A methionine in a loop, just past a short strand, marks this site on the plasmid stabilization system protein from unclassified Bacteroidales. A helix bearing isoleucines and arginines runs nearby. All structures and binding effects here came from model predictions, and experiments might show something different.

Target sequence, possibly one domain of the protein: MVIVWTAFANKSLNIIKEFYAETAGTKKAHEIERIIIRSVDILVRSPKIAPVEPFSQNVAQTFRALVVMRKFKIFYFTDDENDRVYIAYVWDCRRNPEILIKNIRKYYDK

Starting minibinder, 65 residues: NKKKLIRQFYQNLYQEFLDMEDKVFGKNGDDAILNSEKMKEFLKALEAFKKEEIAKQDAFEKALQ

Modelled complex:
Amino acid sequence: MVIVWTAFANKSLNIIKEFYAETAGTKKAHEIERIIIRSVDILVRSPKIAPVEPFSQNVAQTFRALVVMRKFKIFYFTDDENDRVYIAYVWDCRRNPEILIKNIRKYYDK
Amino acid sequence: NKKKLIRQFYQNLYQEFLDMEDKVFGKNGDDAILNSEKMKEFLKALEAFKKEEIAKQDAFEKALQ
Repeated sequence: MVIVWTAFANKSLNIIKEFYAETAGTKKAHEIERIIIRSVDILVRSPKIAPVEPFSQNVAQTFRALVVMRKFKIFYFTDDENDRVYIAYVWDCRRNPEILIKNIRKYYDK
Repeated sequence: NKKKLIRQFYQNLYQEFLDMEDKVFGKNGDDAILNSEKMKEFLKALEAFKKEEIAKQDAFEKALQ
């Protein structure tokens, strides 16, 4: 499988980086980013390793989430026909889950 | 059947990944990501897990033949 980062996934990762750069320094922010990106590499060989998320399903989309560092969820879906894994959203589990659902619907629900 | 075996394989593999994270960060790991030694330890464990995952995938695919 080929890993593809959506525009919103990149945006959500940058928001996390900015938060940690302000609160813990840029070195820490890059350290967190590096581990997130390296964890996503698991999906190249094991795209279905994480269970299906029950909160949102439609005809074209089945979201899964990889938990990283017990703190982040990497939401993704697969396109088996085109051999792609789309990284859809990088989520900090400490944030309000109503924001998660609203953003999923805004950017991926049609 | 094959579908059940594939599902079990991934459930076990993901549980191993989560167990590795728990070993490094503990169950209350919020402050642990601010600890650079734990982040270094996790990066090492993650790279080792990825190598083992490749080997387990290859062995599992062979066993399904």

The binder met the target with three helices. Its first lay against the strand and neighboring loops, its second reached target Lys28 and Lys71, and its third followed the target helix from Glu31 to Arg45.

## Design 1: D22S and F49Y

Together, D22S and F49Y were predicted to weaken binding greatly. Binder Asp22 had formed a salt bridge with target Arg70, and binder Phe49 had rested on Ile42. Serine removed a charge and tyrosine added a hydroxyl, but the variant had no reliable pose, and their effects could not be separated.

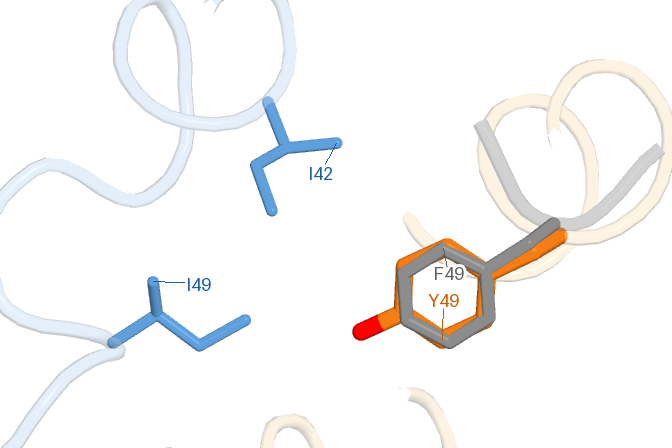
F49Y near target Ile42 and Ile49, with the old side chain gray, the new one orange and target residues blue. These views use one predicted model apiece and draw its polar contacts as dashes; the description keeps to bonds found in a majority of the models.

## Design 2: L43K

With L43K, computed binding went down sharply. The leucine, in the binder's third helix, had touched target Arg34 and Ile35. No dependable pose emerged, perhaps because lysine brought a positive charge to an arginine-rich surface.

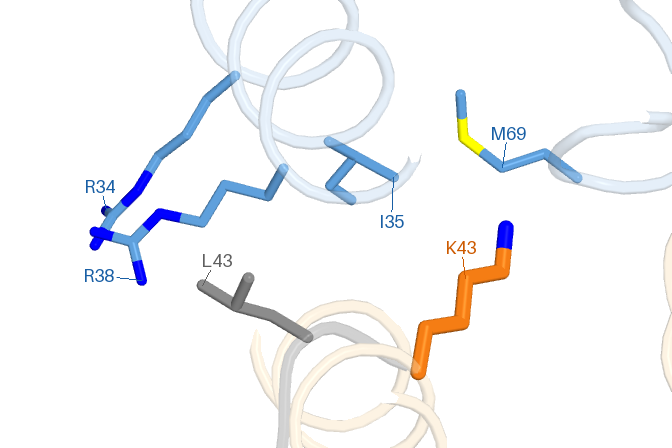
L43K overlaid on the earlier pose, with target Arg34, Ile35 and Arg38.

## Design 3: Y10Q

The Y10Q variant was predicted to bind worse. In the binder's first helix, tyrosine had covered target Ser46, Lys48 and Ile49, whereas glutamine reached only Lys48. Binder Ser36 also lost its hydrogen bond to target Lys28.

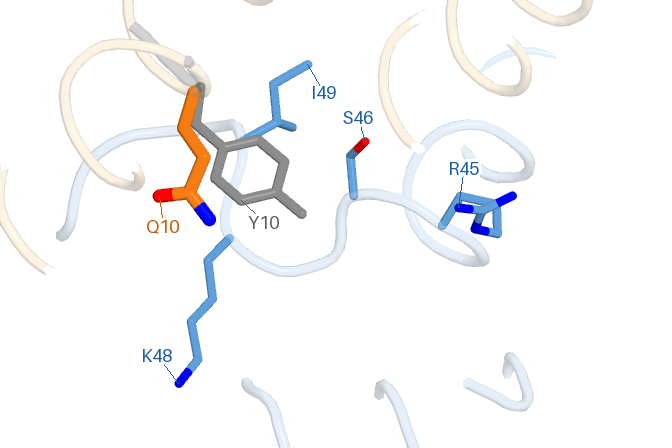
Y10Q beside target Ser46, Lys48 and Ile49.

## Design 4: F17V and D30L

Combining F17V with D30L was predicted to destabilize the complex severely. Binder Phe17 had spanned target Ile42 and Leu66, while binder Asp30 had paired with Lys71 and Arg94. The model could not place this variant with confidence; either the missing ring or the missing charge could have been responsible.

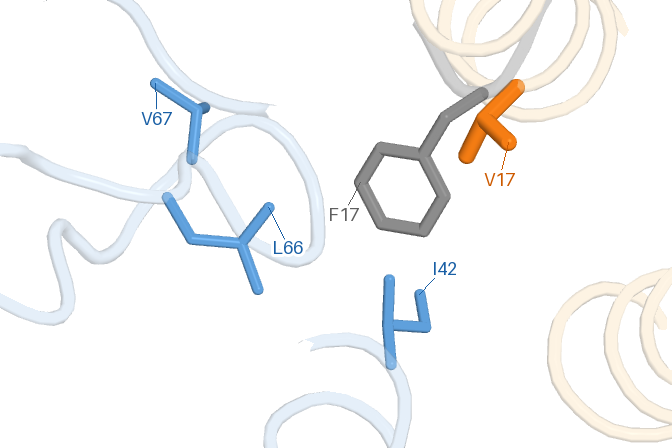
F17V overlaid on the earlier pose, with target Ile42, Leu66 and Val67.

## Design 5: Y10R

Y10R was predicted to strengthen binding, giving the best design so far. Like glutamine, arginine gave up the contacts with target Ser46 and Ile49 and kept only Lys48, itself positively charged. The contacts did not explain the gain. Y10R was carried forward.

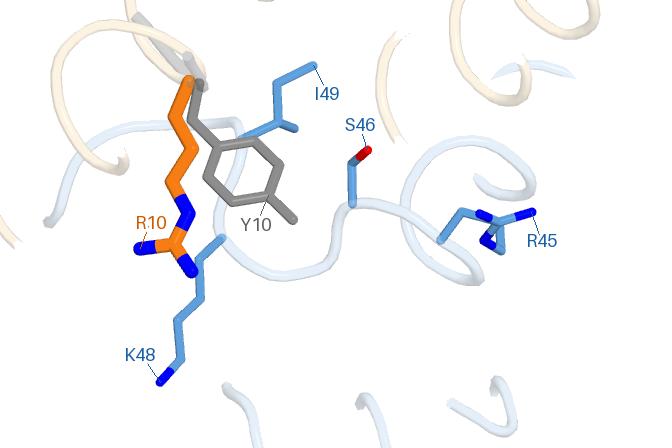
Y10R beside target Ser46, Lys48 and Ile49.

## Design 6: F42Y

Computed binding fell steeply with F42Y. Both rings at this third-helix position lay against target Ile35 and Met69, so the added hydroxyl may have been poorly suited to those nonpolar neighbors. Elsewhere, binder Ile33 lost contact with target Tyr20, and binder Leu34 stopped packing against Lys28.

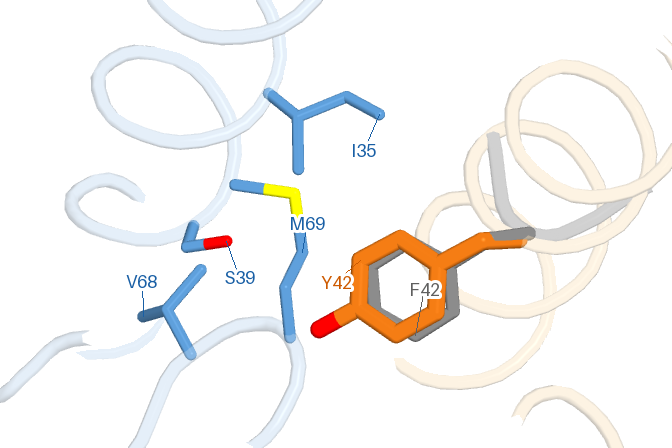
F42Y with target Ile35 and Met69.

## Design 7: F25W and F49Y

A design carrying F25W and F49Y was predicted to bind far worse. Binder Phe25 had leaned on target Met69, and Phe49 on target Ile42. The new pose was too uncertain to interpret. F49Y had now appeared in two large losses, though never alone, so its role remained unclear.

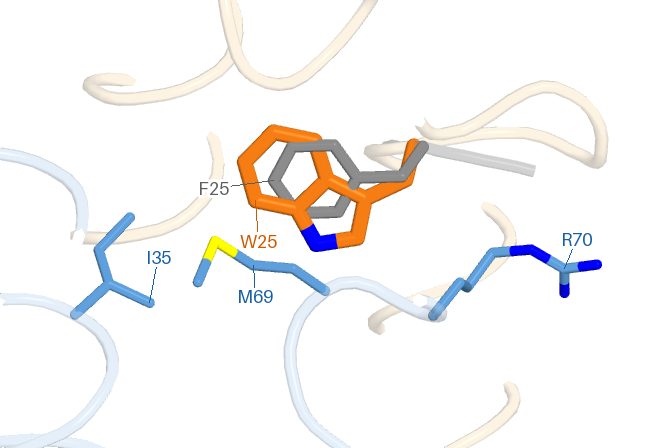
F25W near target Ile35, Met69 and Arg70.

## Design 8: E21L and I33D

E21L with I33D was predicted to weaken binding substantially, leaving no trustworthy pose. Binder Glu21 had touched target Val68 and hydrogen-bonded to the Met69 backbone, a bond leucine's side chain cannot make. Binder Ile33 had nestled among target Tyr20, Met69 and Lys71, where burying an aspartate could be costly. Either mutation might have caused the loss.

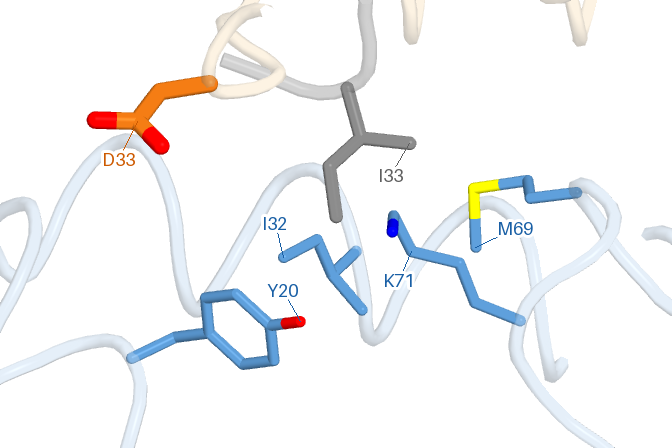
I33D overlaid on the earlier pose, with target Tyr20, Met69 and Lys71.

## Design 9: L34V

L34V sent computed binding far down. Leu34, in the binder's second helix, had held target Lys28 through packing and a backbone hydrogen bond. No convincing pose remained. Valine, shorter and branched close to the backbone, may have distorted this helix.

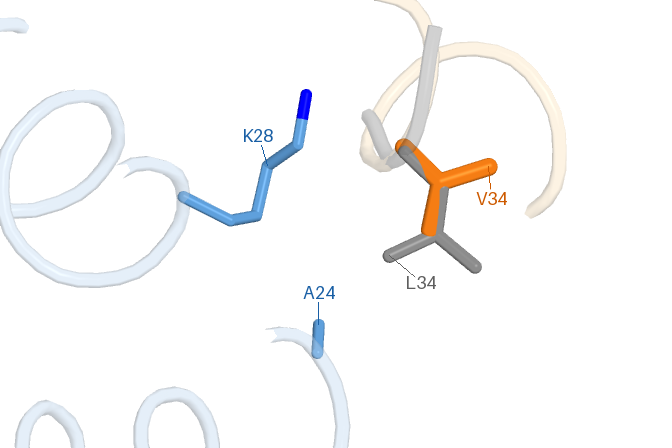
L34V near target Ala24 and Lys28.

## Design 10: K50A

The K50A mutation was predicted to destabilize the complex greatly. Binder Lys50 had formed a salt bridge with target Asp41, hydrogen-bonded to the Arg38 backbone and touched Ile42. Alanine kept no lasting contact, suggesting that the lysine's reach and charge outweighed any repulsion from Arg38.

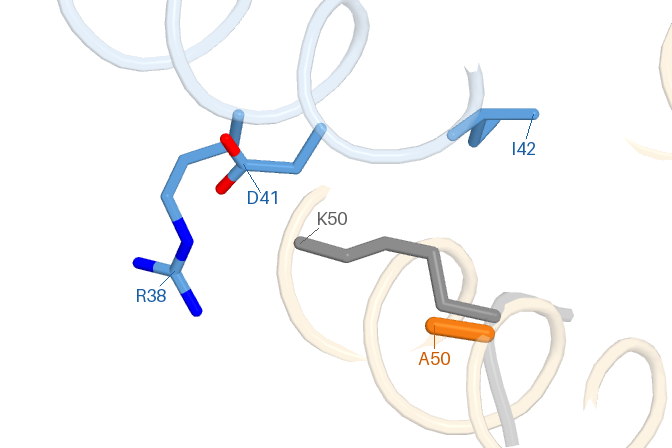
K50A with target Arg38, Asp41 and Ile42.

## Design 11: L46Y

With L46Y, the design was predicted to bind much worse. Tyrosine kept leucine's packing against target Arg38 and Ser39 and added hydrogen bonds to the backbone of both and of Ile42. However, binder Phe17 lost target Ile42, and binder Ile33 and Lys50 lost their hydrogen bonds to Lys28 and Arg38. The larger ring probably displaced its neighbors.

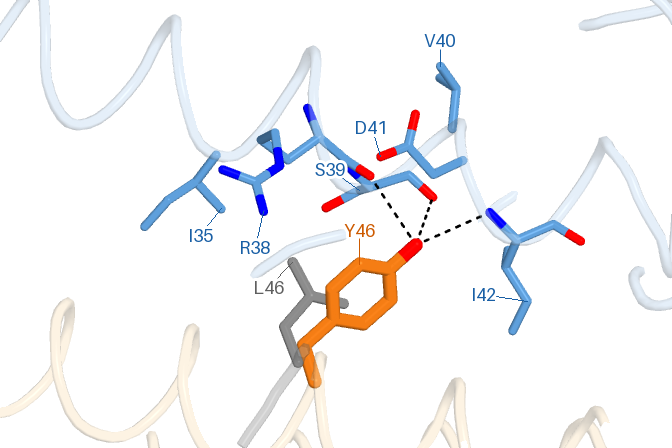
L46Y against target Arg38, Ser39 and Ile42.

## Design 12: F17P

Computed binding went down heavily with F17P. The mutation removed the ring that had bridged target Ile42 and Leu66, and the binder's placement became uncertain. Proline may also have kinked the first helix, so the result did not test ring loss alone.

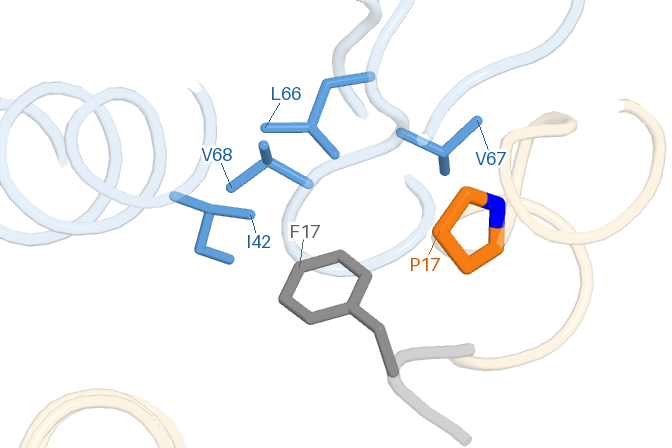
F17P overlaid on the earlier pose, with target Ile42 and Leu66.

## Design 13: L34W

L34W was predicted to weaken binding, though less than L34V. Tryptophan preserved both interactions with target Lys28 and also reached Tyr20. Meanwhile, binder Ile33 lost target Tyr20 and Met69, and binder Met39 lost Met69. Despite new packing by binder Leu43 and Leu46, the bulky ring appeared to cost more than it added.

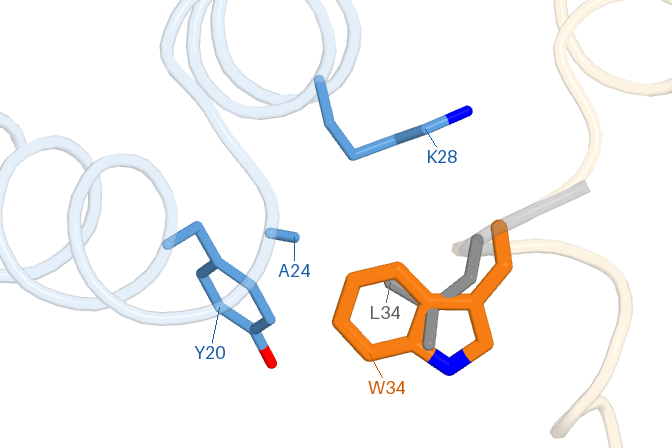
L34W with target Tyr20, Ala24 and Lys28.

## Design 14: E47A

After E47A, computed binding went down. Glu47, in the binder's third helix, had formed a salt bridge with target Arg38, and alanine made no persistent contact. Losing that charge pair was the likely cause.

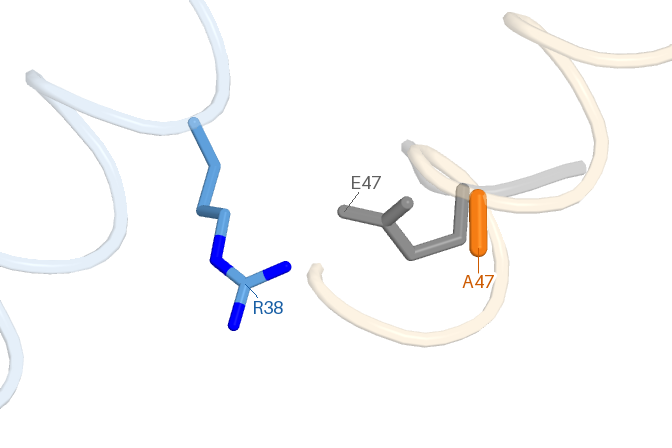
E47A opposite target Arg38.

## Design 15: E21Q and K27A

E21Q and K27A together were predicted to stabilize the complex, and both entered the best design so far. Binder Gln21 gave up packing on target Val68 but hydrogen-bonded to the backbone of Val67 as well as Met69; an amide can both donate and accept such bonds. In a binder loop, Lys27 had lacked a regular partner, while the Ala27 backbone bonded to target Arg70. Binder Glu61 also gained a salt bridge with target Arg45, although Phe17 lost target Leu66. Neither mutation could be credited alone.

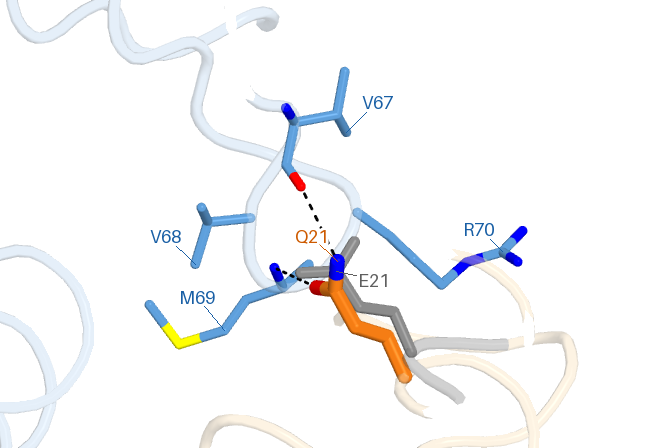
E21Q along target Val67, Val68 and Met69.

## Design 16: Y14D and A27V

The pair Y14D and A27V was predicted to bind far worse, with no well-defined pose. Binder Tyr14 had packed against target Ile49, Ala50, Pro51 and Leu66 while hydrogen-bonding to the Ala65 and Val67 backbone. A short, charged aspartate seemed a poor replacement, but valine could also have disturbed the binder loop's bond to target Arg70.

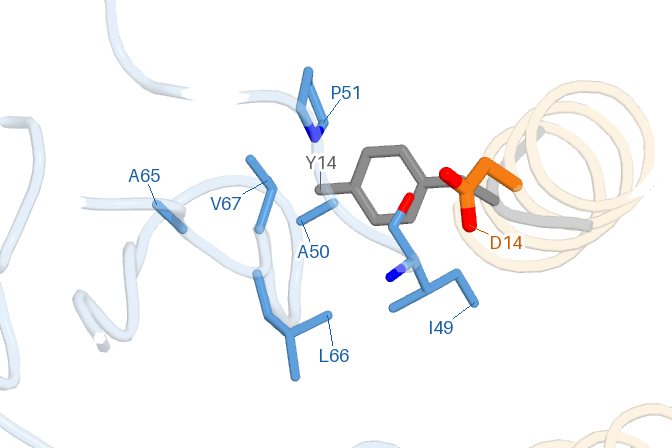
Y14D overlaid on the earlier pose, with target Ile49, Pro51, Leu66 and Val67.

## Design 17: E53Q

Computed binding went up with E53Q, which was kept in the best design so far. Binder Gln53 retained the hydrogen bond to target Ser46 and added packing and a backbone hydrogen bond at Ile42. The amide probably helped by donating to a carbonyl, which charged glutamate cannot do. Binder Ile54 and Gln57 also gained contacts with target Arg45 and Ser46, respectively.

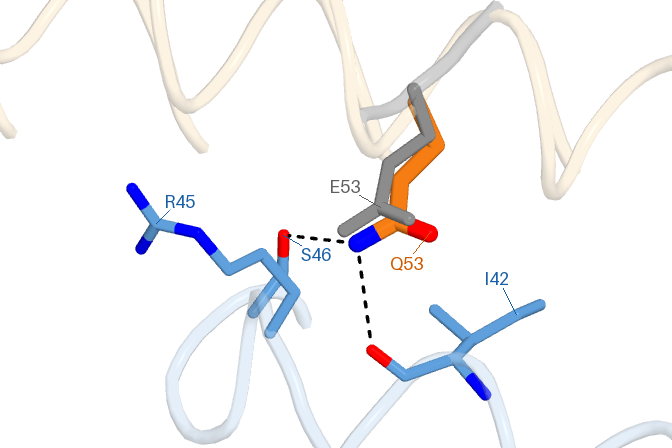
E53Q with target Ile42, Arg45 and Ser46.

## Design 18: K23E and Q53R

K23E combined with Q53R was predicted to weaken binding. Neither residue at binder position 23 touched the target consistently. Binder Arg53 kept the bond to target Ser46 but lost both Ile42 interactions, and binder Glu61 lost its salt bridge with Arg45. These changes pointed toward Q53R, although K23E could not be excluded.

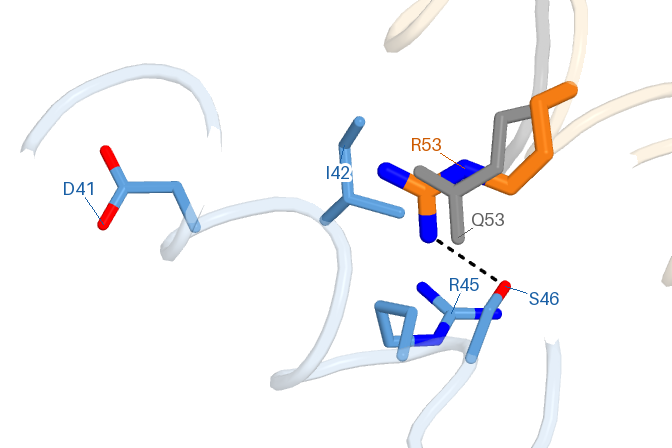
Q53R with target Ile42, Arg45 and Ser46.

## What the predictions favored

Design 17, carrying Y10R, E21Q, K27A and E53Q, was the best overall. It had a confidently modelled interface and was predicted to bind far better than the start.

Final sequence: NKKKLIRQFRQNLYQEFLDMQDKVFGANGDDAILNSEKMKEFLKALEAFKKEQIAKQDAFEKALQ

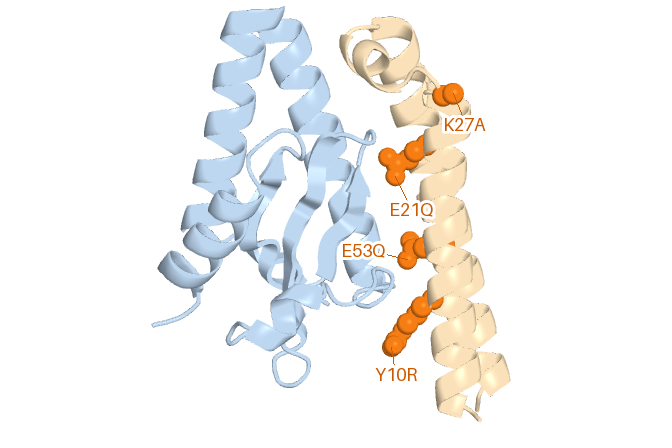
The final complex, with the target pale blue, the binder pale orange and mutated side chains as orange spheres.

The predictions favored closely fitted nonpolar side chains over target Ile35, Ile42 and Met69, supplied by binder Phe17, Phe25, Ile33, Met39, Phe42 and Phe49. Binder Tyr14 covered the patch around target Ile49, and leucine was preferred at binder positions 34, 43 and 46.

Exposed target backbone suited glutamine at binder position 53 and, less certainly, at 21. Charge pairing was favored for binder Glu47 with target Arg38 and binder Lys50 with target Asp41, while further binder acids met target Arg45, Arg70 and Lys71. Arginine at binder position 10 was an unexplained preference.

The predictions argued against tyrosine at binder positions 42 and 46, valine or tryptophan at 34, lysine at 43, proline at 17, and removing the salt bridges at 47 and 50. New contacts were a poor bargain when neighboring residues lost theirs.